Target, a PABS domain-containing protein from Cohnella (possibly one domain of it): MDYGMMQPIAEVRSPHNDIAVYETTQLDGETGKFRCMRFADEDVQGAMDLKNRQRLVLGYQQALVRLLERRDPSFRSLFVIGHGIGSIAGHFRGKTVKVAEIDEMVVELSRRYFDYRDDNVAIGDGRRLLAEEPDRSLDYIVLDAFTSKGTPAHFTTEQFFRLAADKLRPGGALVMNVMGRPRDDRLTEAIGTTLRRAFADVRCYSLPAERNRDRRNMIFCASDAASDFGDAGADLAEVELAEGHVIRDGLAG

Starting nanobody, numbered sequentially along the chain: QVQLQESGGGSVQAGGSLRLSCVASGSILRINTMDWYRQAPGKQRELVAGIFSNGFTDYGDFVKGRFTISRDNAKNTVYLQMDSLKPEDTAVYYCAADARVSPYGHRTYWGHGTQVTVSS

The site spanned a target helix bearing Glu104, Glu108, Arg111 and Arg112, and neighboring strands. The nanobody's CDR1 and CDR2 mainly met the helix, while CDR3 reached target residues 119 to 123. Every structure and binding outcome here was computed, and none was measured. Each mutant was compared with the incumbent, the best design so far. Substituted residues belong to the binder, and the residues they touch to the target.

## Mutant 1

Phe56Val + Tyr104Phe changed a CDR2 ring lying on target Ala10 and Val12, and a CDR3 ring lying on Lys98, Asn120, Val121 and Ala122. Predicted affinity fell. Val56 reached only Val12, while Phe104 kept its packing but lost a backbone hydrogen bond to Asn120. Either loss could have been responsible.

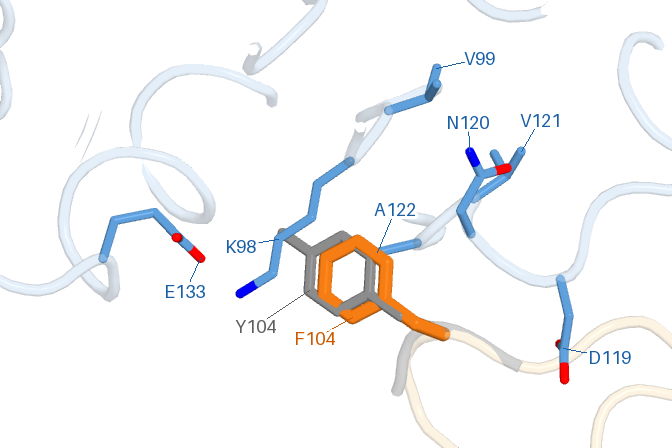
Tyr104Phe near Lys98, Asn120 and Ala122, with the old side chain gray, the new one orange and target residues blue. Only one of the repeated predictions is pictured each time, with dashes for its possible hydrogen bonds; the description keeps to bonds found in a majority of the models.

## Mutant 2

Pro103Arg + Tyr104Trp replaced a proline that grazed target residues 121 to 123, along with the same tyrosine. The mutant was predicted to bind better and became the incumbent. Arg103 packed against Ala122 and Leu129 and formed a salt bridge with Glu132. Trp104 gave up Asn120 but reached Phe79 and Val99, and binder Gly105 gained a backbone hydrogen bond to target Val121. The longer side chains probably helped by covering more surface.

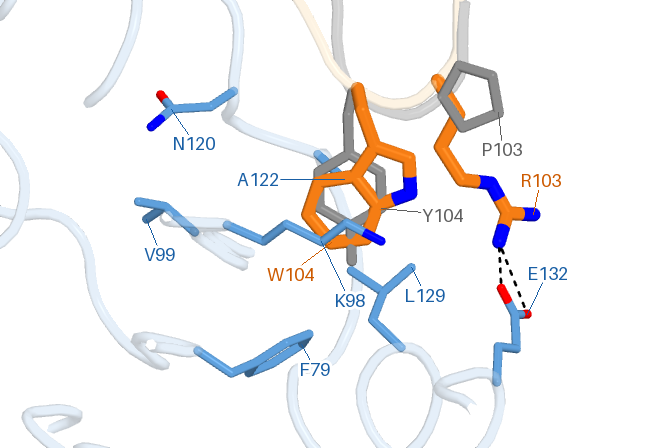
Pro103Arg + Tyr104Trp with target Phe79, Val99, Leu129 and Glu132.

## Mutant 3

Asp58Thr + Arg103Phe removed two charges: CDR2's Asp58 had paired with target Arg112 and hydrogen-bonded to Tyr113, and Arg103 had paired with Glu132. The result was a large predicted loss. Thr58 hardly reached its partners, and Phe103 kept only the packing on Ala122 and Leu129. Both salt bridges vanished together, so their costs could not be separated.

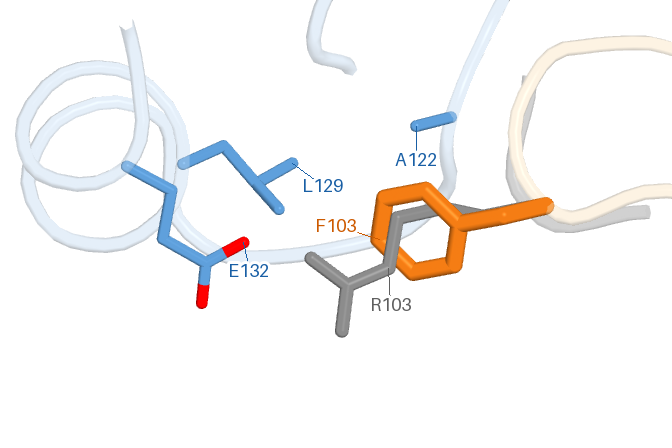
Arg103Phe beside target Ala122, Leu129 and Glu132.

## Mutant 4

Trp104Arg + His106Leu altered the ring spread from target Phe79 to Ala122, and a CDR3 histidine touching Val107, Arg111, Val121 and Ile123. Predicted binding was about the same, and the incumbent stayed. Arg104 formed salt bridges with Glu132 and Glu133, while Leu106 touched only Arg111. The new charge pairs may have offset the lost packing.

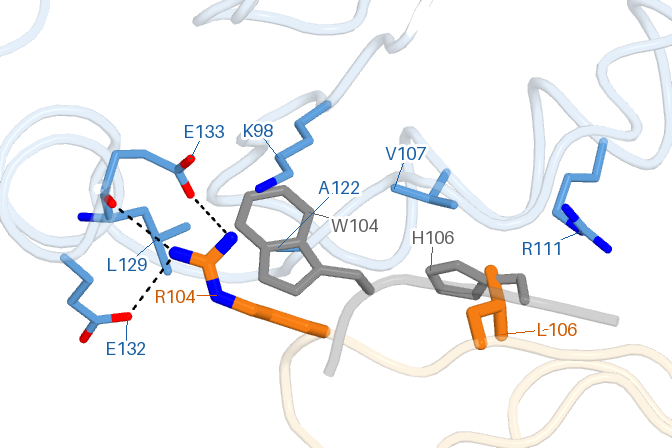
Trp104Arg + His106Leu with target Lys98, Arg111, Glu132 and Glu133.

## Mutant 5

Asp35Glu + Ser53Gly lengthened a CDR1 acid paired with target Arg112 and removed a CDR2 serine bonded to Glu108 through both backbone and side chain. The pair was predicted to diminish binding sharply. Glu35 kept the salt bridge, but Gly53 lost both hydrogen bonds, making the serine's removal the likelier cause.

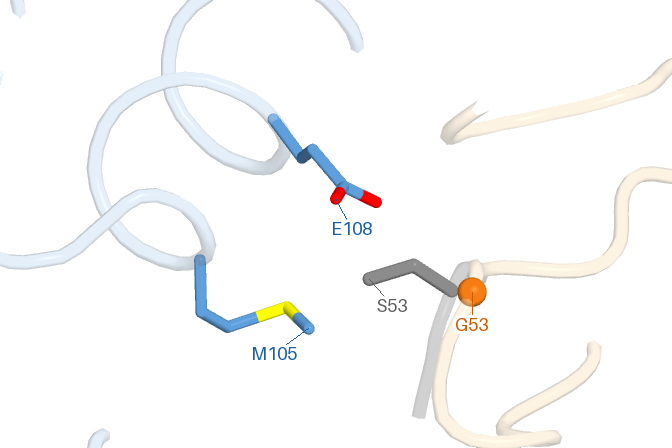
Ser53Gly beside target Met105 and Glu108.

## Mutant 6

Phe52Val + Arg103Trp changed the CDR2 ring covering target Met105, Glu108, Leu109, Arg112 and Tyr113, and the arginine paired with Glu132. Predicted affinity fell steeply. Val52 retained only Met105 and Glu108, and Trp103 merely brushed the target. Valine was probably too small to cover the helix face, though the tryptophan may have shared the blame.

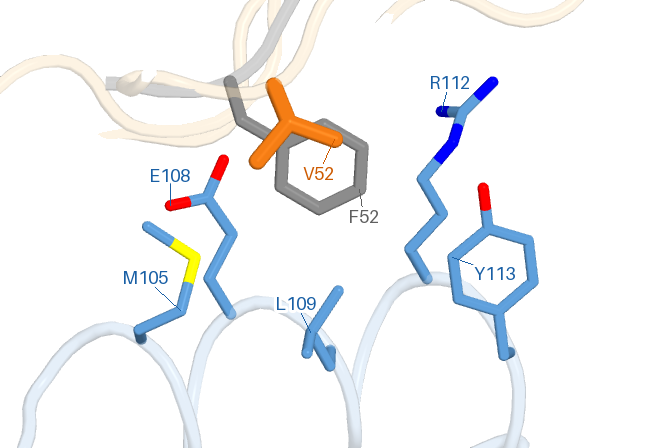
Phe52Val against target Met105, Glu108, Leu109, Arg112 and Tyr113.

## Mutant 7

Arg30Lys + Ile31Val altered two CDR1 residues, the first packed against and paired with target Glu104, the second without a steady contact. The change was computed to be favorable and was carried forward. Lys30 kept the salt bridge, Val31 still made no steady contact, and binder Thr108 gained a hydrogen bond to target Arg111. These small shifts did not clearly explain the gain.

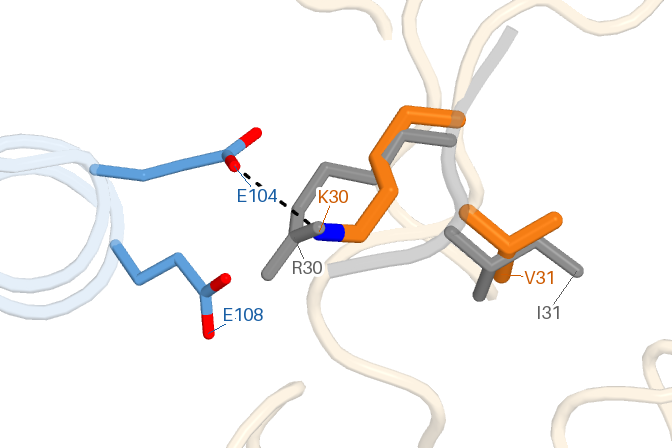
Arg30Lys + Ile31Val near target Glu104 and Glu108.

## Mutant 8

Arg103Pro + Trp104Arg replaced the partner of target Glu132 and the ring that reached Phe79 and Val99. The mutant was predicted to bind far worse. Pro103 made only glancing contact, and Arg104 touched just Ala122, without the salt bridges it had formed in mutant 4. This time, apparently, nothing made up for the missing ring.

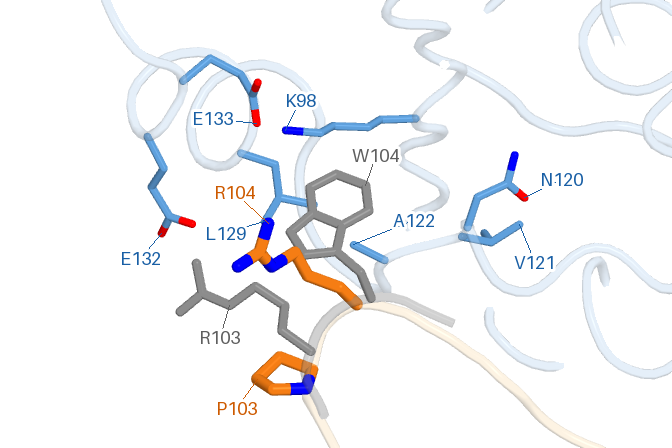
Arg103Pro + Trp104Arg with target Lys98, Ala122, Glu132 and Glu133.

## Mutant 9

Trp104Tyr + His106Thr again changed that ring, along with the histidine that packed on target Val107, Arg111, Val121 and Ile123. Predicted affinity held roughly level, leaving the incumbent in place. Tyr104 lost Phe79 and Val99 but recovered the backbone bond to Asn120, and Thr106 touched only Arg111. Tyrosine seemed an adequate substitute, and the histidine's many contacts looked dispensable.

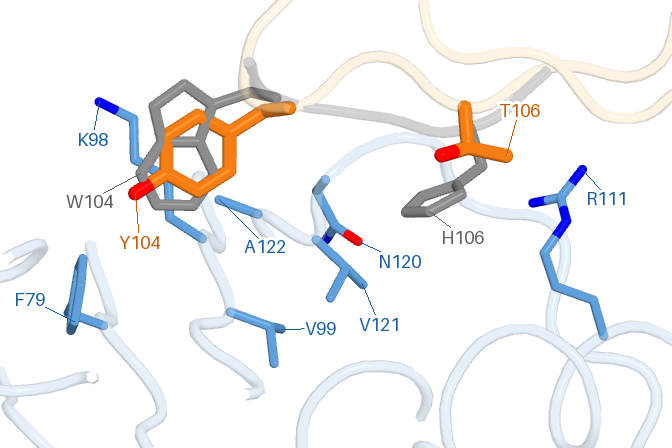
Trp104Tyr + His106Thr with target Phe79, Val99, Arg111 and Asn120.

## Mutant 10

Gly50Leu + Phe56Tyr enlarged a CDR2 glycine that skimmed target Arg112 and added a hydroxyl to the ring on Ala10 and Val12. This was computed to be strongly unfavorable. Tyr56 kept the ring's contacts and Leu50 packed on Arg112, but binder Asp58 lost its bonds to target Arg112 and Tyr113. The leucine probably crowded out that polar pairing, which mutant 3 had also broken.

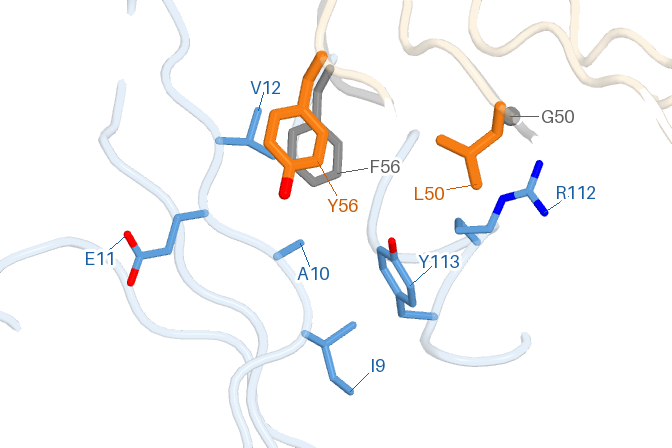
Gly50Leu + Phe56Tyr with target Ala10, Val12, Arg112 and Tyr113.

## Mutant 11

Ser53Gly + Arg103Tyr removed the hydrogen bonds to target Glu108 and the salt bridge to Glu132. Predicted binding dropped heavily. Tyr103 found a hydrogen bond to Arg128 and packed on Leu129, while Gly53 again scarcely met Glu108. A second large loss with this glycine strengthened the case for the serine, without isolating it.

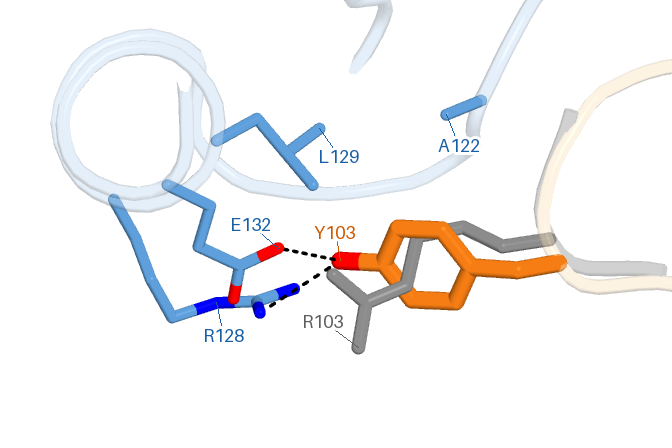
Arg103Tyr among target Ala122, Arg128, Leu129 and Glu132.

## Mutant 12

Arg103Leu + His106Thr replaced the arginine paired with target Glu132 and the histidine lying between the helix and Val121. Predicted binding was essentially unchanged, and neither substitution was kept. Leu103 packed on Ala122 and Leu129, and Thr106 preserved the histidine's backbone hydrogen bond to Arg111. The Glu132 bridge thus appeared optional, suggesting that earlier losses involving position 103 owed much to the accompanying substitutions or to a poor fit of aromatic rings there.

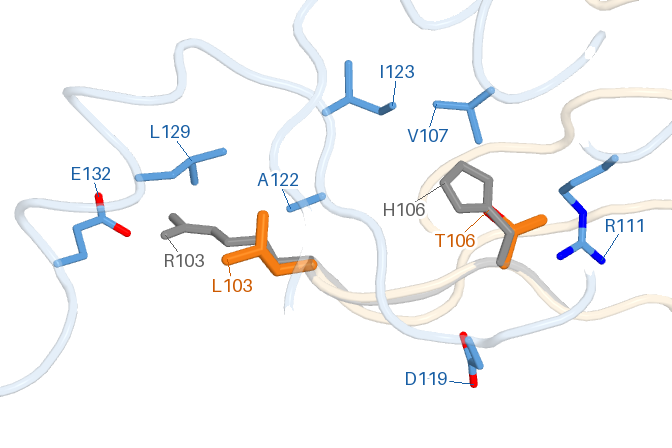
Arg103Leu + His106Thr with target Arg111, Ala122, Leu129 and Glu132.

## Mutant 13

Asn32Leu + Gly105Ile changed a CDR1 amide hydrogen-bonded to target Glu104 and Glu108, and the CDR3 glycine whose backbone bonded to Val121. The mutant was predicted to bind worse. Leu32 packed on both acids but could not bond with them. Ile105 touched Asp119 and lost the Val121 bond, while binder residues 104 and 106 shed some packing. Both unsatisfied acids and a displaced loop were plausible causes.

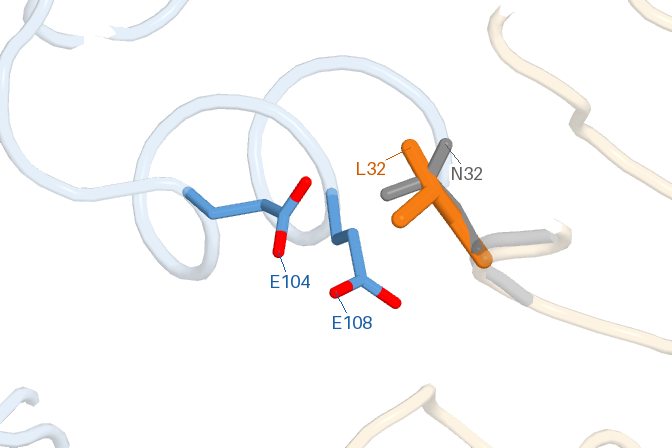
Asn32Leu beside target Glu104 and Glu108.

## Mutant 14

Trp104Arg + Gly105Ile replaced the ring lying across the target's strands and the adjacent glycine bonded to Val121. Predicted affinity fell a long way. The mutant could not be placed on the target with confidence, so its contacts were unknown. Losing the ring while stiffening the neighboring backbone may have disrupted the CDR3 tip.

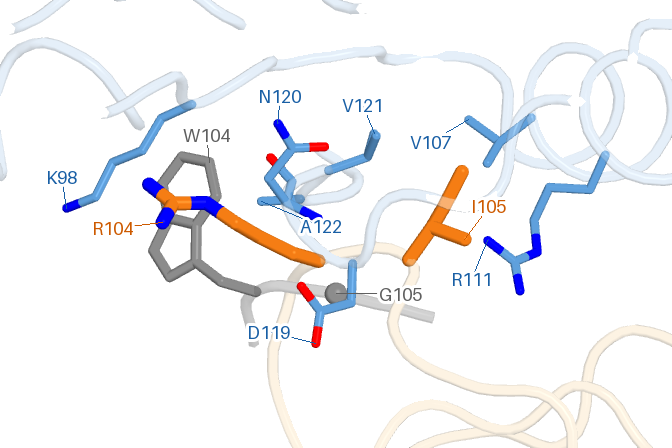
Trp104Arg + Gly105Ile, laid onto the incumbent's pose, near target Lys98, Asp119, Val121 and Ala122.

## Mutant 15

Asn32Arg + Arg107Gly changed the amide bonded to target Glu104 and Glu108, and a CDR3 arginine packed on and paired with Asp119. The outcome was a predicted loss. Arg32 formed a salt bridge with Glu104, but binder Lys30 lost its own, and the new charge sat close to target Arg111. Gly107 all but left Asp119. Repulsion and the lost contact may both have counted.

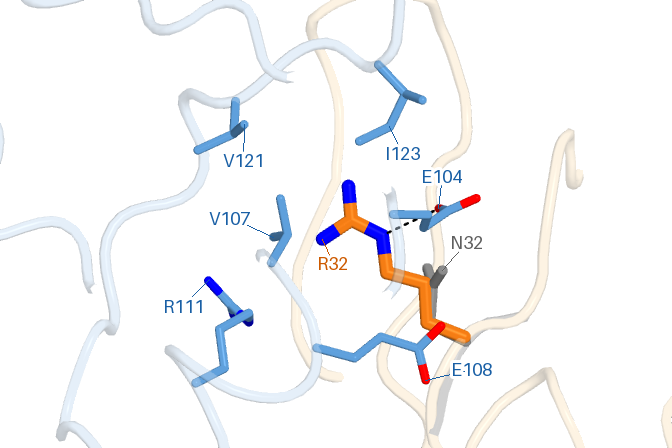
Asn32Arg with target Glu104, Glu108 and Arg111.

## Mutant 16

Asp98Leu + His106Leu replaced a CDR3 acid paired with target Arg111, and the histidine touching Val107, Arg111, Val121 and Ile123. The pair was predicted to boost binding, and this mutant became the incumbent. Leu98 packed on Arg111 and Leu106 on Ile123, while framework Leu47 gained contact with target Arg112. Leucine may have suited the nonpolar stem of Arg111 and cost less to bury than an acid, though neither substitution was tested alone.

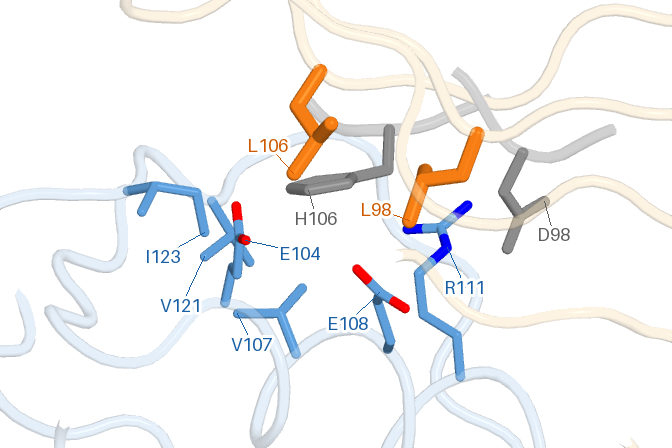
Asp98Leu + His106Leu with target Val107, Arg111, Val121 and Ile123.

## Mutant 17

Arg103Ile + Arg107Tyr changed one arginine that touched target Leu129 and paired with Glu132, and another that now only packed on Asp119. Predicted affinity barely moved, so the incumbent stood. Ile103 made only faint contacts, and Tyr107 kept the packing on Asp119. Neither charge appeared essential.

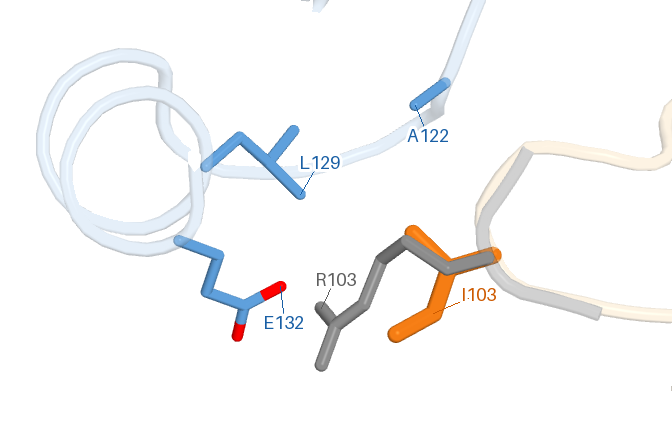
Arg103Ile beside target Ala122, Leu129 and Glu132.

## The resulting design

Mutant 16 was the best overall, carrying Arg30Lys + Ile31Val + Asp98Leu + Pro103Arg + Tyr104Trp + His106Leu. It had a confidently modelled interface and was predicted to bind far better than the starting nanobody.

Final sequence: QVQLQESGGGSVQAGGSLRLSCVASGSILKVNTMDWYRQAPGKQRELVAGIFSNGFTDYGDFVKGRFTISRDNAKNTVYLQMDSLKPEDTAVYYCAALARVSRWGLRTYWGHGTQVTVSS

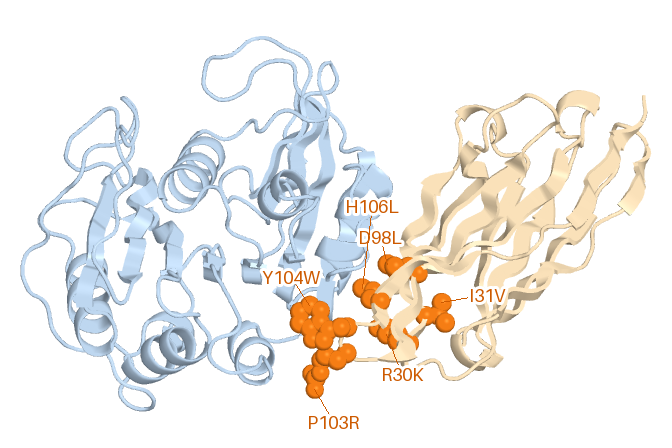
The whole final complex, with the target pale blue, the binder pale orange and side chains differing from the start as orange spheres.

## What the predictions favored

With substitutions always paired, preferences at single positions remained inferences. On the target helix, the predictions favored a broad ring at binder position 52, hydrogen-bonding residues at 32 and 53 facing target Glu108, and an acid at 58 for target Arg112 and Tyr113. The best design also had lysine at 30 for target Glu104 and phenylalanine at 56 over target Ala10 and Val12.

In CDR3, they favored tryptophan or tyrosine at 104 across the target's strands, glycine at 105, and leucines at 98 and 106 against target Arg111 and Ile123. Arginine at 103 came with a predicted gain, but leucine and isoleucine were tolerated, as was tyrosine at 107.

The changes to avoid were those that accompanied predicted losses: shrinking binder residues 52, 53, 56 or 107, removing the acid at 58, adding bulk at 50 or 105, and putting leucine or arginine at 32. Aromatic rings at 103 appeared only in large predicted losses, and arginine at 104 held level only when it reached target Glu132 and Glu133.